# A helical minibinder against a 4Fe-4S ferredoxin-type protein

Target, a 4Fe-4S ferredoxin-type domain-containing protein: MAIIITDECINCGACEPECPNTAIYEGGVEWSYEEGTEVEGDFQLHNGKTANAGLMNEPVSDDFYFIVSDKCTECVGFHEEPQCAAVCPVDCCLPDPEHVETEATLLQKKAIMHPSEE

Starting binder, 72 residues: PSRAEIERLVREFRRESERDMREASRTMRELILLAKMGSPSDKELVYETIAAYMVRKGRDARDRRKLRRKIA

This is the structural model for those sequences.
């Protein structure tokens, strides 16, 4: 399950540097898979879809920080709990009930983004 | 929560917000929690402290209204 940032976000920016995958972006900022990861060129996501590491994608939100779910591992394999939730001063980084993922899936996402850390 | 503790954390937040957002965020969280239980004067001091930071970061009034609700 990815972590989602709710509209209670006050745009403080504290969560962004805590993400080991650079999955968190300021509202309105374009994002890519290669930022903060080891993926290059065309690669396959955990669900089998092909993506391009360097392609800039449209922001998920224009108004507040957002998390790219495909880059979110919930910190599984890095920490005992999601670090973005741990630092949020208003507790707006919550589990996304619409995207429940197993620990096995979250570890696979980590392995795709950080193969040298396996 | 004592006013002196709040004032100490206000000074700490101001220092931290210039250098280390992880530490500043922890202090911000603590200030918000103390302000919720504090006097109207305590709530205003905490609001003004964090709101001044938010203005320096270019945040708009919507974000400051969210902060006001969290402190209430």
């Amino acid at each position: 399950m990815a972590i989602i940032i709710t509209d209670e976000c006050i745009n403080c920016g504290a969560c962004e540097p805590e993400c080991p995958n650079t999955a968190i972006y300021e509202g309105g900022v374009e994002w890519s898979y290669e930022e903060g990861t080891e993926v290059e060129g065309d690669f396959q996501l955990h669900n089998g879809k092909t993506a391009n590491a360097g392609l800039m994608n449209e922001p998920v939100s224009d108004d507040f920080y957002f998390i790219v779910s495909d880059k979110c591992t919930e910190c599984v394999g890095f920490h005992e709990e999601p670090q973005c939730a741990a630092v949020c001063p208003v507790d707006c980084c919550l589990p996304d009930p619409e995207h429940v993922e197993t620990e096995a899936t979250l570890l696979q996402k980590k392995a795709i983004m950080h193969p040298s850390e396996e | 929560p004592s006013r002196a503790e709040i004032e100490r954390l206000v000074r700490e937040f101001r220092r931290e917000s210039e250098r280390d957002m992880r530490e500043a965020s922890r202090t911000m969280r603590e200030l918000i929690l103390l302000a919720k239980m504090g006097s109207p004067s305590d709530k205003e001091l905490v609001y003004e402290t964090i709101a001044a930071y938010m203005v320096r970061k270019g945040r708009d009034a919507r974000d400051r209204r969210k902060l006001r609700r969290k402190i209430a």

The site consists mostly of target loops, where the nonpolar Ile10, Ala14, Val87, Pro89 and Val90 lie among the acidic Glu8, Glu18, Glu26, Asp63 and Asp91. Binder helix 2 faces target Ala14, Glu18 and the stretch from Gln83 to Asp91. Helix 3 meets target Ile10 and Cys12, while the following loop and helix 4 run along target Asp7 to Asn11.

All structures and effects on binding described here are predicted by computation, and none has been measured. Each step mutates the current lead, the best binder so far, which at first is the starting sequence.

## Helix 4 and the preceding loop

Step 1 makes D63F in helix 4, where binder Asp63 rests against target Ile10 and Asn11 and hydrogen-bonds to the latter. Computed binding is essentially unchanged, and the mutation is not kept. Phenylalanine retains the packing and reaches target Phe64, but the hydrogen bond goes, and binder Lys66 and Lys70 lose contacts with target Glu8 and Val90, respectively. The added nonpolar contact may just offset these losses.

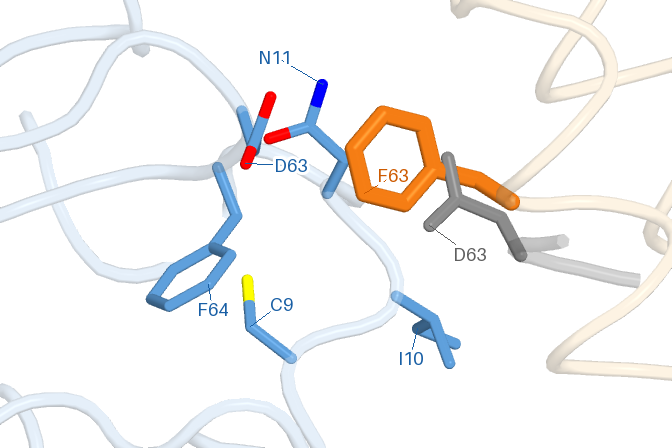
D63F near target Ile10, Asn11 and Phe64, with the old side chain in gray, the new one in orange and target residues in blue. In every panel, a dashed line is a polar contact in that particular model; only those that persist from model to model count as bonds in the text.

Step 2 is R59N/K70I. In the binder loop, Arg59 lies against target Asn11, bonds to its backbone and forms a salt bridge with target Glu26. In helix 4, Lys70 pairs with target Glu8 and meets target Val90 through packing and a backbone hydrogen bond. The modelled interface holds level, leaving the current lead in place. Both salt bridges disappear, but Asn59 bonds to the backbone of target Ile10 and Asn11, and Ile70 still covers target Val90, which may compensate.

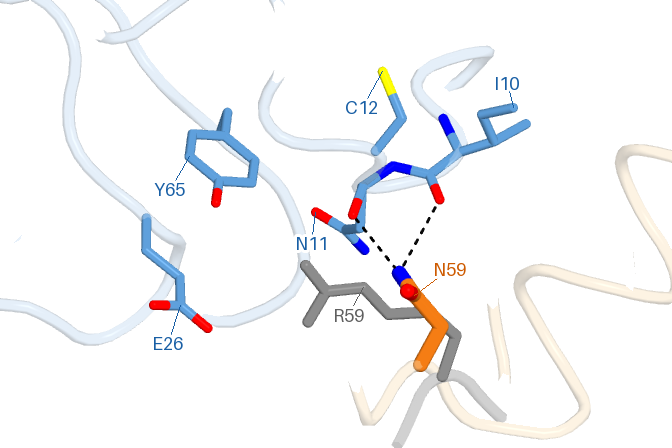
R59N beside target Ile10, Asn11 and Glu26.

In step 3, R62K/K70A replaces the helix 4 residues that form salt bridges with target Asp63 and Glu8. There is no clear change in computed binding, and neither mutation is retained. Lys62 only grazes target Asp63, Ala70 stays against target Val90, and binder Met21 leaves target Ala14. The two salt bridges appear to add little in this background.

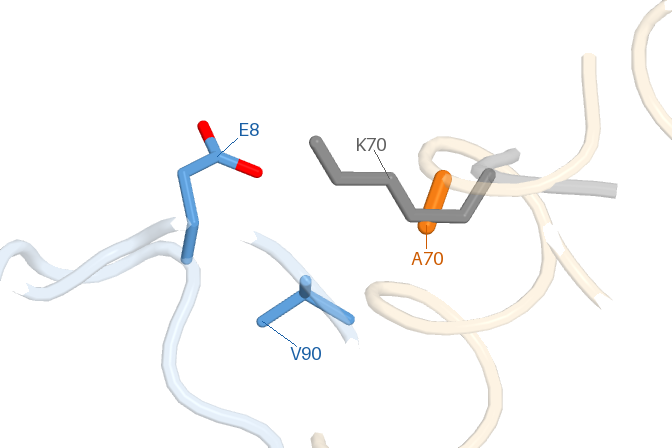
K70A with target Glu8 and Val90.

## Helix 2 and the surrounding contacts

Step 4 combines R22K/Y53G. Arg22 in helix 2 packs and pairs with target Glu18 and hydrogen-bonds to target Gln83, while Tyr53 in helix 3 bonds to the backbone of target Cys12. Computed binding stays about where it was, so the current lead stands. Gly53 has no stable contact, and Lys22 moves to target Gly13, Ala14 and a salt bridge with Glu16. Binder Met21 and Ser25 lose their contacts as Lys66 gains packing against target Asp7, suggesting a shift to a comparable arrangement.

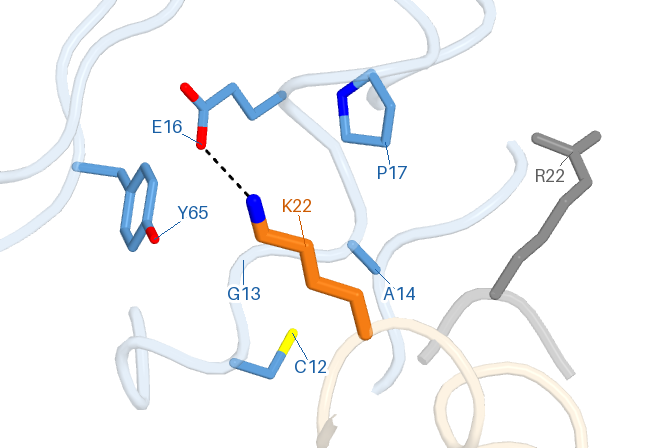
R22K near target Gly13, Ala14 and Glu16, with the old binder superimposed on the new pose.

Step 5, S25A/K70R, changes the helix 2 serine that bonds to the backbone of target Val87, along with the lysine between target Glu8 and Val90. The modelled interface neither improves nor deteriorates, and the pair is set aside. Ala25 makes only glancing contact with target Ala14, Val87 and Pro89. Arg70 preserves the interactions with target Val90 but not the salt bridge. The serine hydroxyl seems dispensable.

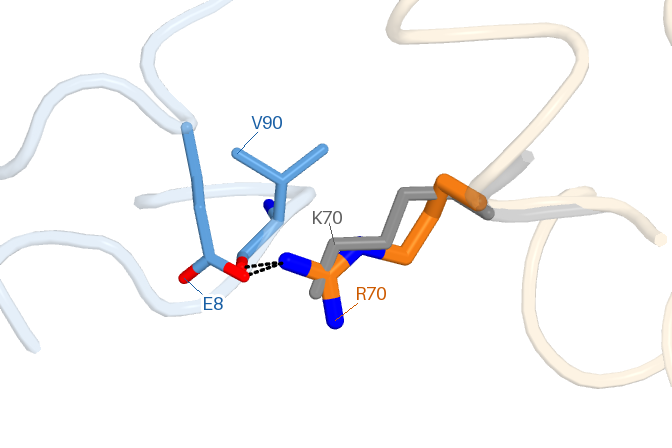
K70R next to target Glu8 and Val90.

Step 6 introduces R59I/L67E. Binder Arg59 engages target Asn11 and Glu26, whereas Leu67 in helix 4 just brushes target Ile10. Computed binding goes down, and the variant is dropped. It cannot be placed reliably on the target, so its contacts are unknown. Losing polar bonds from the loop or adding negative charge near an acidic surface could each be responsible.

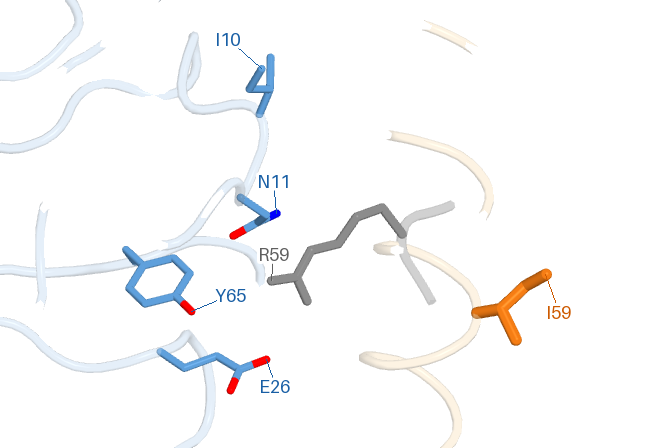
R59I near target Asn11, Glu26 and Tyr65, with the variant superimposed on the earlier pose.

R22K/K70Q, in step 7, alters the binder's salt-bridge partners for target Glu18 and Glu8. The result is a tie in computed binding, and the current lead remains. Lys22 pairs with target Glu18 and touches Val87, while Gln70 hydrogen-bonds to target Glu8 and lies against Val90. These substitutes apparently suffice, even though binder Lys66 loses contacts with target Asp7 and Glu8.

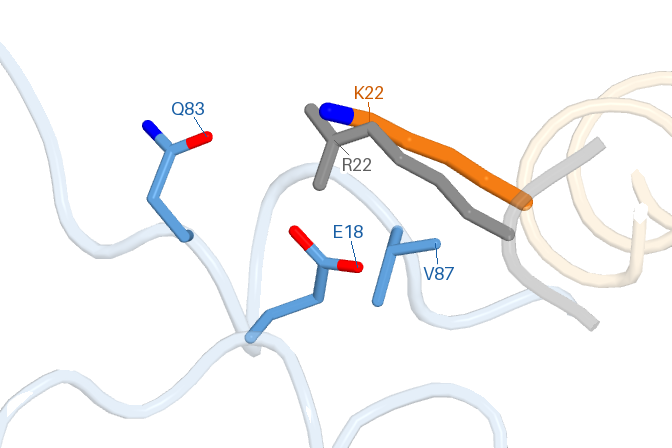
R22K among target Glu18, Gln83 and Val87.

Step 8 applies R22K alone to the arginine that reaches target Glu18 and Gln83. The modelled interface is about as good as before, and arginine is retained. Lysine keeps the packing and salt bridge with target Glu18 without bonding to Gln83, which suggests that this hydrogen bond contributes little.

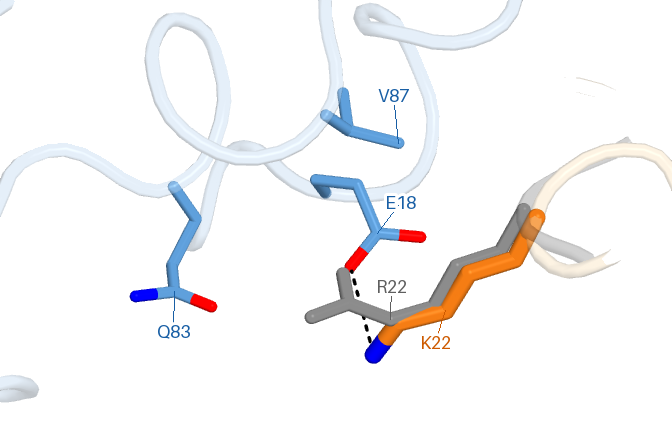
The single mutation R22K with target Glu18, Gln83 and Val87.

Step 9 makes S25A/M54L, replacing the serine bonded to the target Val87 backbone and the helix 3 methionine that rests on target Ile10. The modelled interface improves, and this variant becomes the current lead. The new contacts are light: Ala25 with target Ala14, Val87 and Pro89, and Leu54 with target Ile10 and Cys12. Binder Met28 and Tyr53, however, now pack against target Cys12, so the helices may seat more closely. This step does not separate the two mutations.

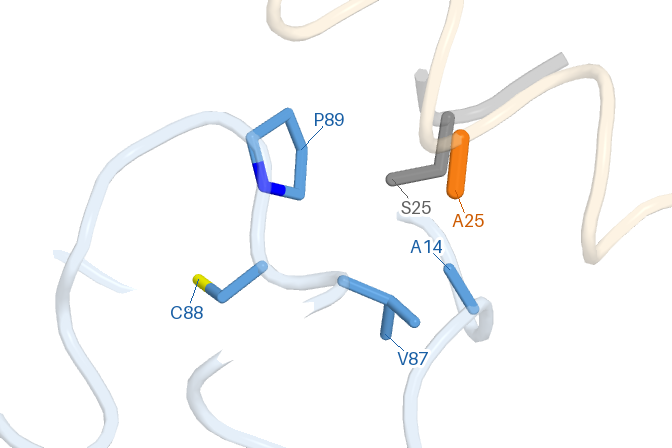
S25A facing target Ala14, Val87 and Pro89.

Step 10 is R26F, at a helix 2 position where arginine has no persistent contact with the target. Computed binding goes up sharply, and Phe26 joins Ala25 and Leu54 in the current lead. The ring lies against target Val87, although binder Met28 loses its contact with target Cys12. Shielding the nonpolar valine from water is the likely source of the gain.

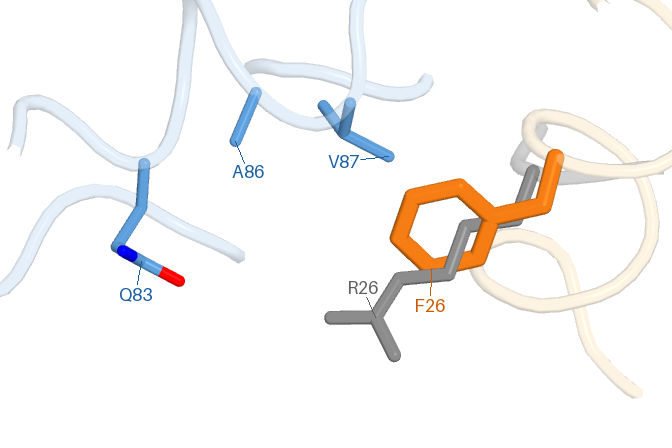
R26F beside target Gln83, Ala86 and Val87.

## Target Glu8 to Cys12 and the Val87 patch

Step 11 pairs F26W/D63M, changing the ring on target Val87 and the binder aspartate that contacts target Ile10 and Asn11. The modelled interface deteriorates severely, and both mutations are discarded. Trp26 only skims target Ala86 and Val87, and Met63 keeps the packing without the hydrogen bond. Binder Met28 regains target Cys12, but Leu54, Arg59 and Lys70 lose interactions with target Ile10, Glu26 and Val90, respectively. Either larger side chain could be disturbing the fit.

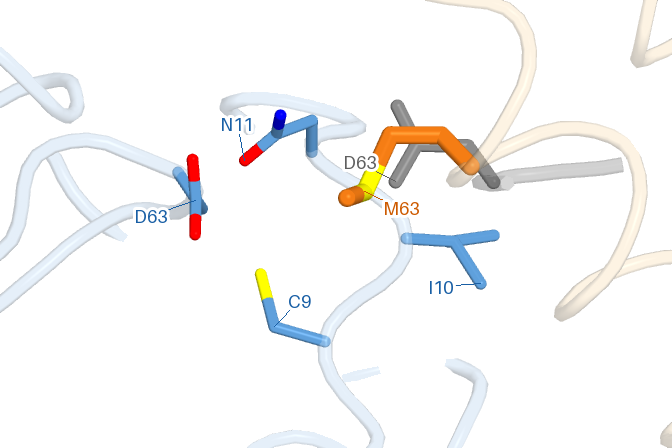
D63M with target Cys9, Ile10, Asn11 and Asp63.

In step 12, A25G/D63P replaces the binder alanine lying loosely over target Ala14, Val87 and Pro89, and the aspartate bonded to target Asn11. Computed binding goes down steeply, so the current lead is kept. No dependable bound structure emerges. Glycine and proline both tend to destabilize helices, and a weakened helix 2 or helix 4 is a plausible cause.

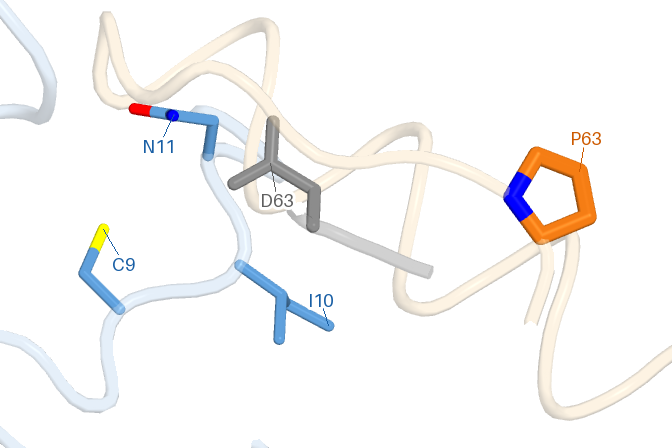
D63P near target Cys9, Ile10 and Asn11, with the variant overlaid on the earlier pose.

Step 13, L54M, restores methionine where the current lead's leucine now packs against target Ile10. A large deterioration of the modelled interface follows, and leucine stays. Methionine also reaches target Ile10, but binder Arg59 loses a hydrogen bond that it makes to target Tyr65 in the current lead. The contacts hardly explain so large an effect; the branched, less flexible leucine may position helix 3 and the loop better.

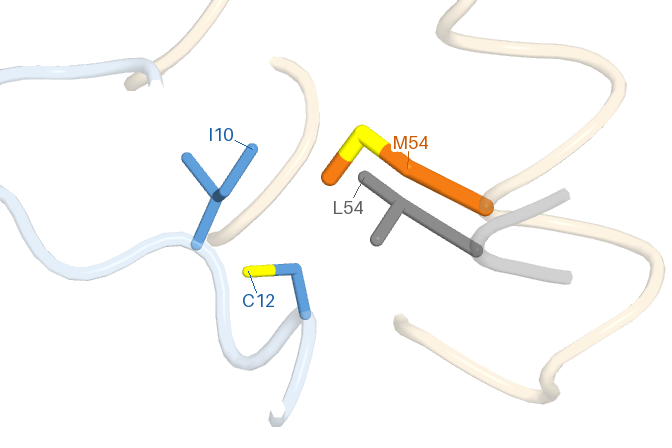
L54M against target Ile10 and Cys12.

Step 14 makes K70T at the lysine that pairs with target Glu8 and bonds to the Val90 backbone. Computed binding goes down by a wide margin, and the mutation is rejected. Threonine retains only the packing against target Val90. Lost polar contacts are an incomplete explanation, since isoleucine and alanine lose them too in steps 2 and 3 at no net cost. The current lead may depend on them more, or threonine may suit this helix poorly.

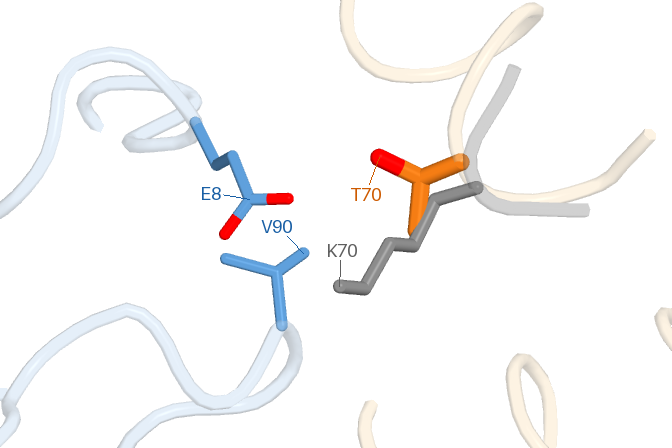
K70T alongside target Glu8 and Val90.

Step 15 is F26W/R59E. Binder Phe26 covers target Val87, and Arg59 links target Asn11, Glu26 and Tyr65. The modelled interface deteriorates greatly, and neither mutation is carried forward. Trp26 does pack against target Val87 here, but Glu59 loses the arginine's polar bonds and sits near the equally negative target Glu26. Binder Arg22 also loses packing against target Glu18. Repulsion is a likely contributor, although tryptophan may share the blame.

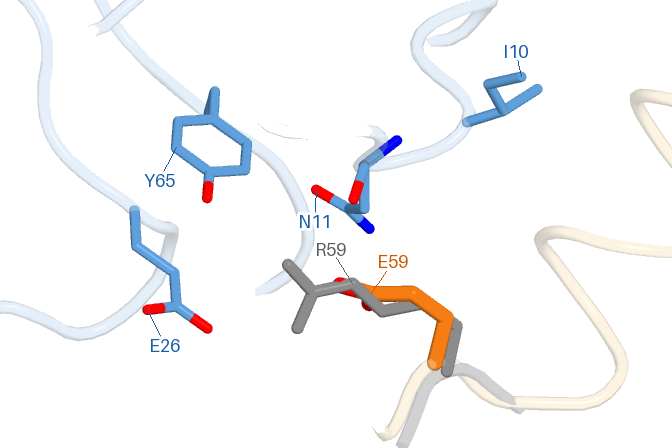
R59E among target Asn11, Glu26 and Tyr65.

Step 16 applies R62K to the helix 4 arginine paired with target Asp63. Computed binding scarcely moves, and the current lead keeps arginine. Lysine forms the same salt bridge, so either positive side chain appears adequate.

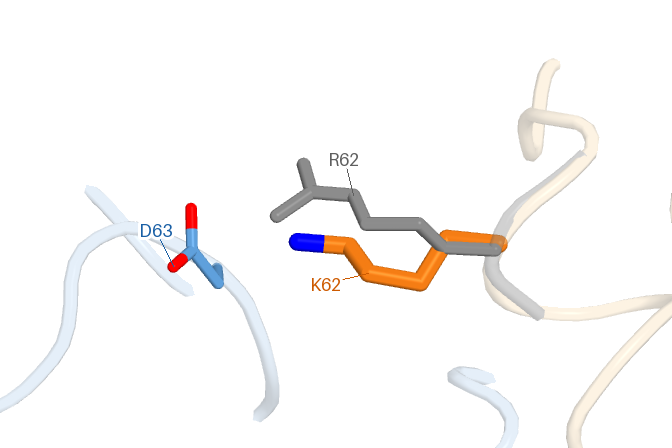
R62K opposite target Asp63.

## The target loop from Cys88 to Asp91

Step 17 introduces R29H/K70H. Arg29 in helix 2 bonds to the target Cys88 backbone, lies on Pro89 and pairs with Asp91, while binder Lys70 spans target Glu8 and Val90. Computed binding goes up, and both histidines enter the current lead. His29 packs against target Pro89 and hydrogen-bonds to Asp91. His70 rests on target Glu8 and Val90 and bonds to the Glu8 backbone, while binder Leu54 loses its packing against target Ile10. Compact rings that both pack and hydrogen-bond may suit these loops, though neither mutation can be credited alone.

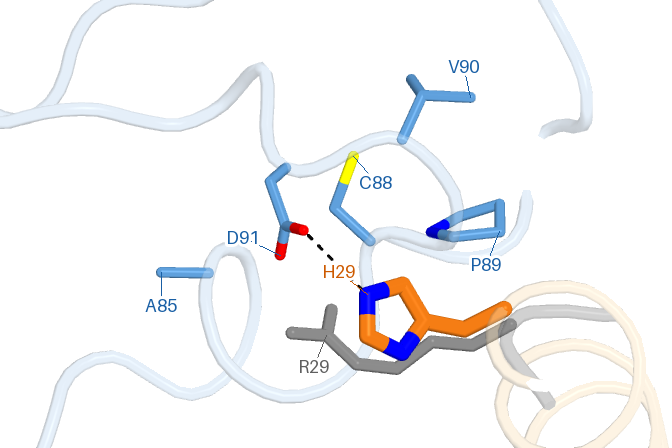
R29H beside target Cys88, Pro89 and Asp91.

Step 18, M21F/H29R, changes the helix 2 methionine on target Ala14 and the histidine at target Pro89 and Asp91. The modelled interface deteriorates substantially, and the variant is discarded. Arg29 recovers its earlier contacts, but Phe21 finds no stable partner, and binder Ala25 loses the packing against target Val87 that it has in the current lead. A rigid ring at position 21 may unseat helix 2, although the loss of histidine could also matter.

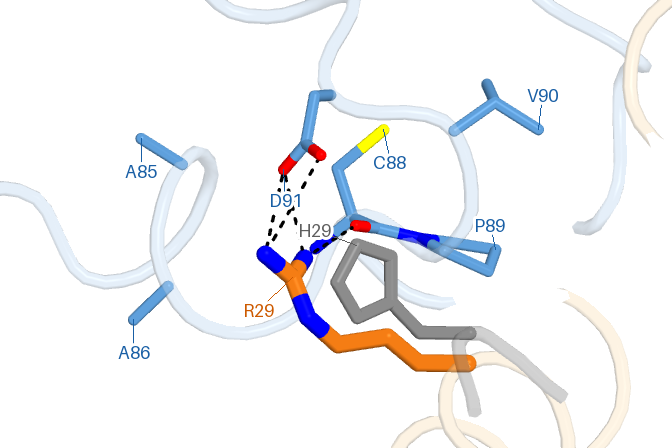
H29R with target Cys88, Pro89 and Asp91.

In step 19, H29Y replaces only the histidine that lies on target Pro89 and bonds to Asp91. Computed binding goes down, so histidine is retained. Tyrosine preserves the packing but not the hydrogen bond, suggesting that this position benefits from a donor placed to reach target Asp91.

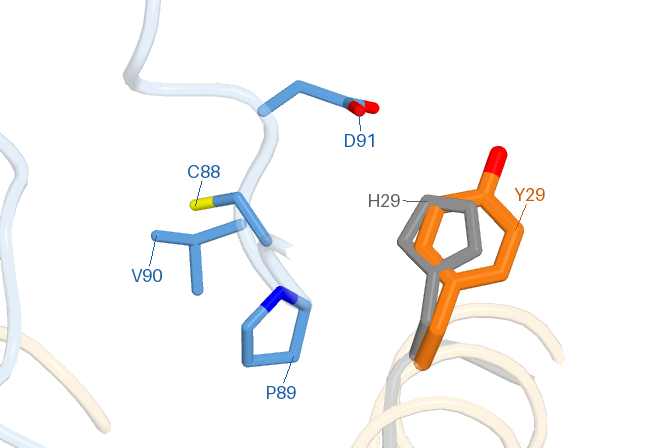
H29Y near target Pro89, Val90 and Asp91.

## The interface as a whole

The best design comes from step 17 and carries S25A/R26F/R29H/M54L/K70H. Its interface is predicted with confidence, and its computed binding is far above that of the starting binder.

Final binder: PSRAEIERLVREFRRESERDMREAAFTMHELILLAKMGSPSDKELVYETIAAYLVRKGRDARDRRKLRRHIA

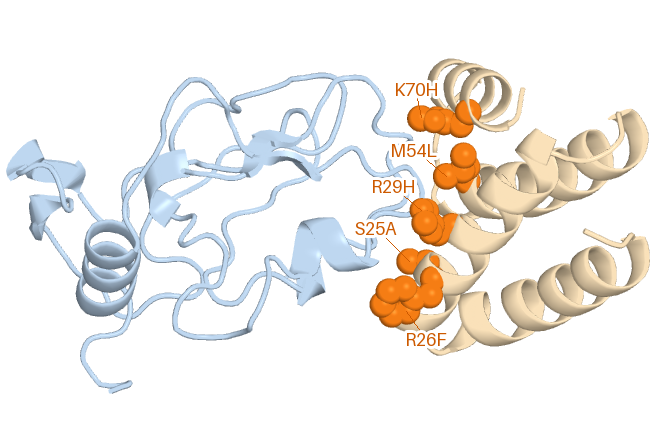
The final complex, with the target in pale blue, the binder in pale orange and side chains that differ from the start as orange spheres.

The predictions favor well-fitted nonpolar side chains over target Val87 and the Ile10 to Cys12 segment. The clearest single-mutation evidence supports phenylalanine at binder position 26 and leucine at 54. Binder Ala25 also meets target Val87, though its own contribution is not isolated, and Met21, Met28 and Tyr53 extend the packing over target Ala14, Cys12 and Pro89. Along target Pro89 to Asp91 and at Glu8, histidines at binder positions 29 and 70 are favored as a pair.

Around this core, binder Arg22, Arg59 and Arg62 face target Glu18, Glu26 and Asp63, with lysine serving about equally well at 22 and 62. Binder Asp63 bonds to target Asn11, and binder Lys66 to the backbone of target Asp7 and Cys9. Several salt bridges can be exchanged for other contacts at no computed cost, so fit appears to matter more than maximizing charge pairs.

The predictions disfavor Met54, Thr70 and Tyr29 as single changes to the improved binders. On the less direct evidence of paired mutations, they also argue against tryptophan at 26, phenylalanine at 21, new acidic residues at 59 or 67, and helix-weakening glycine at 25 or proline at 63.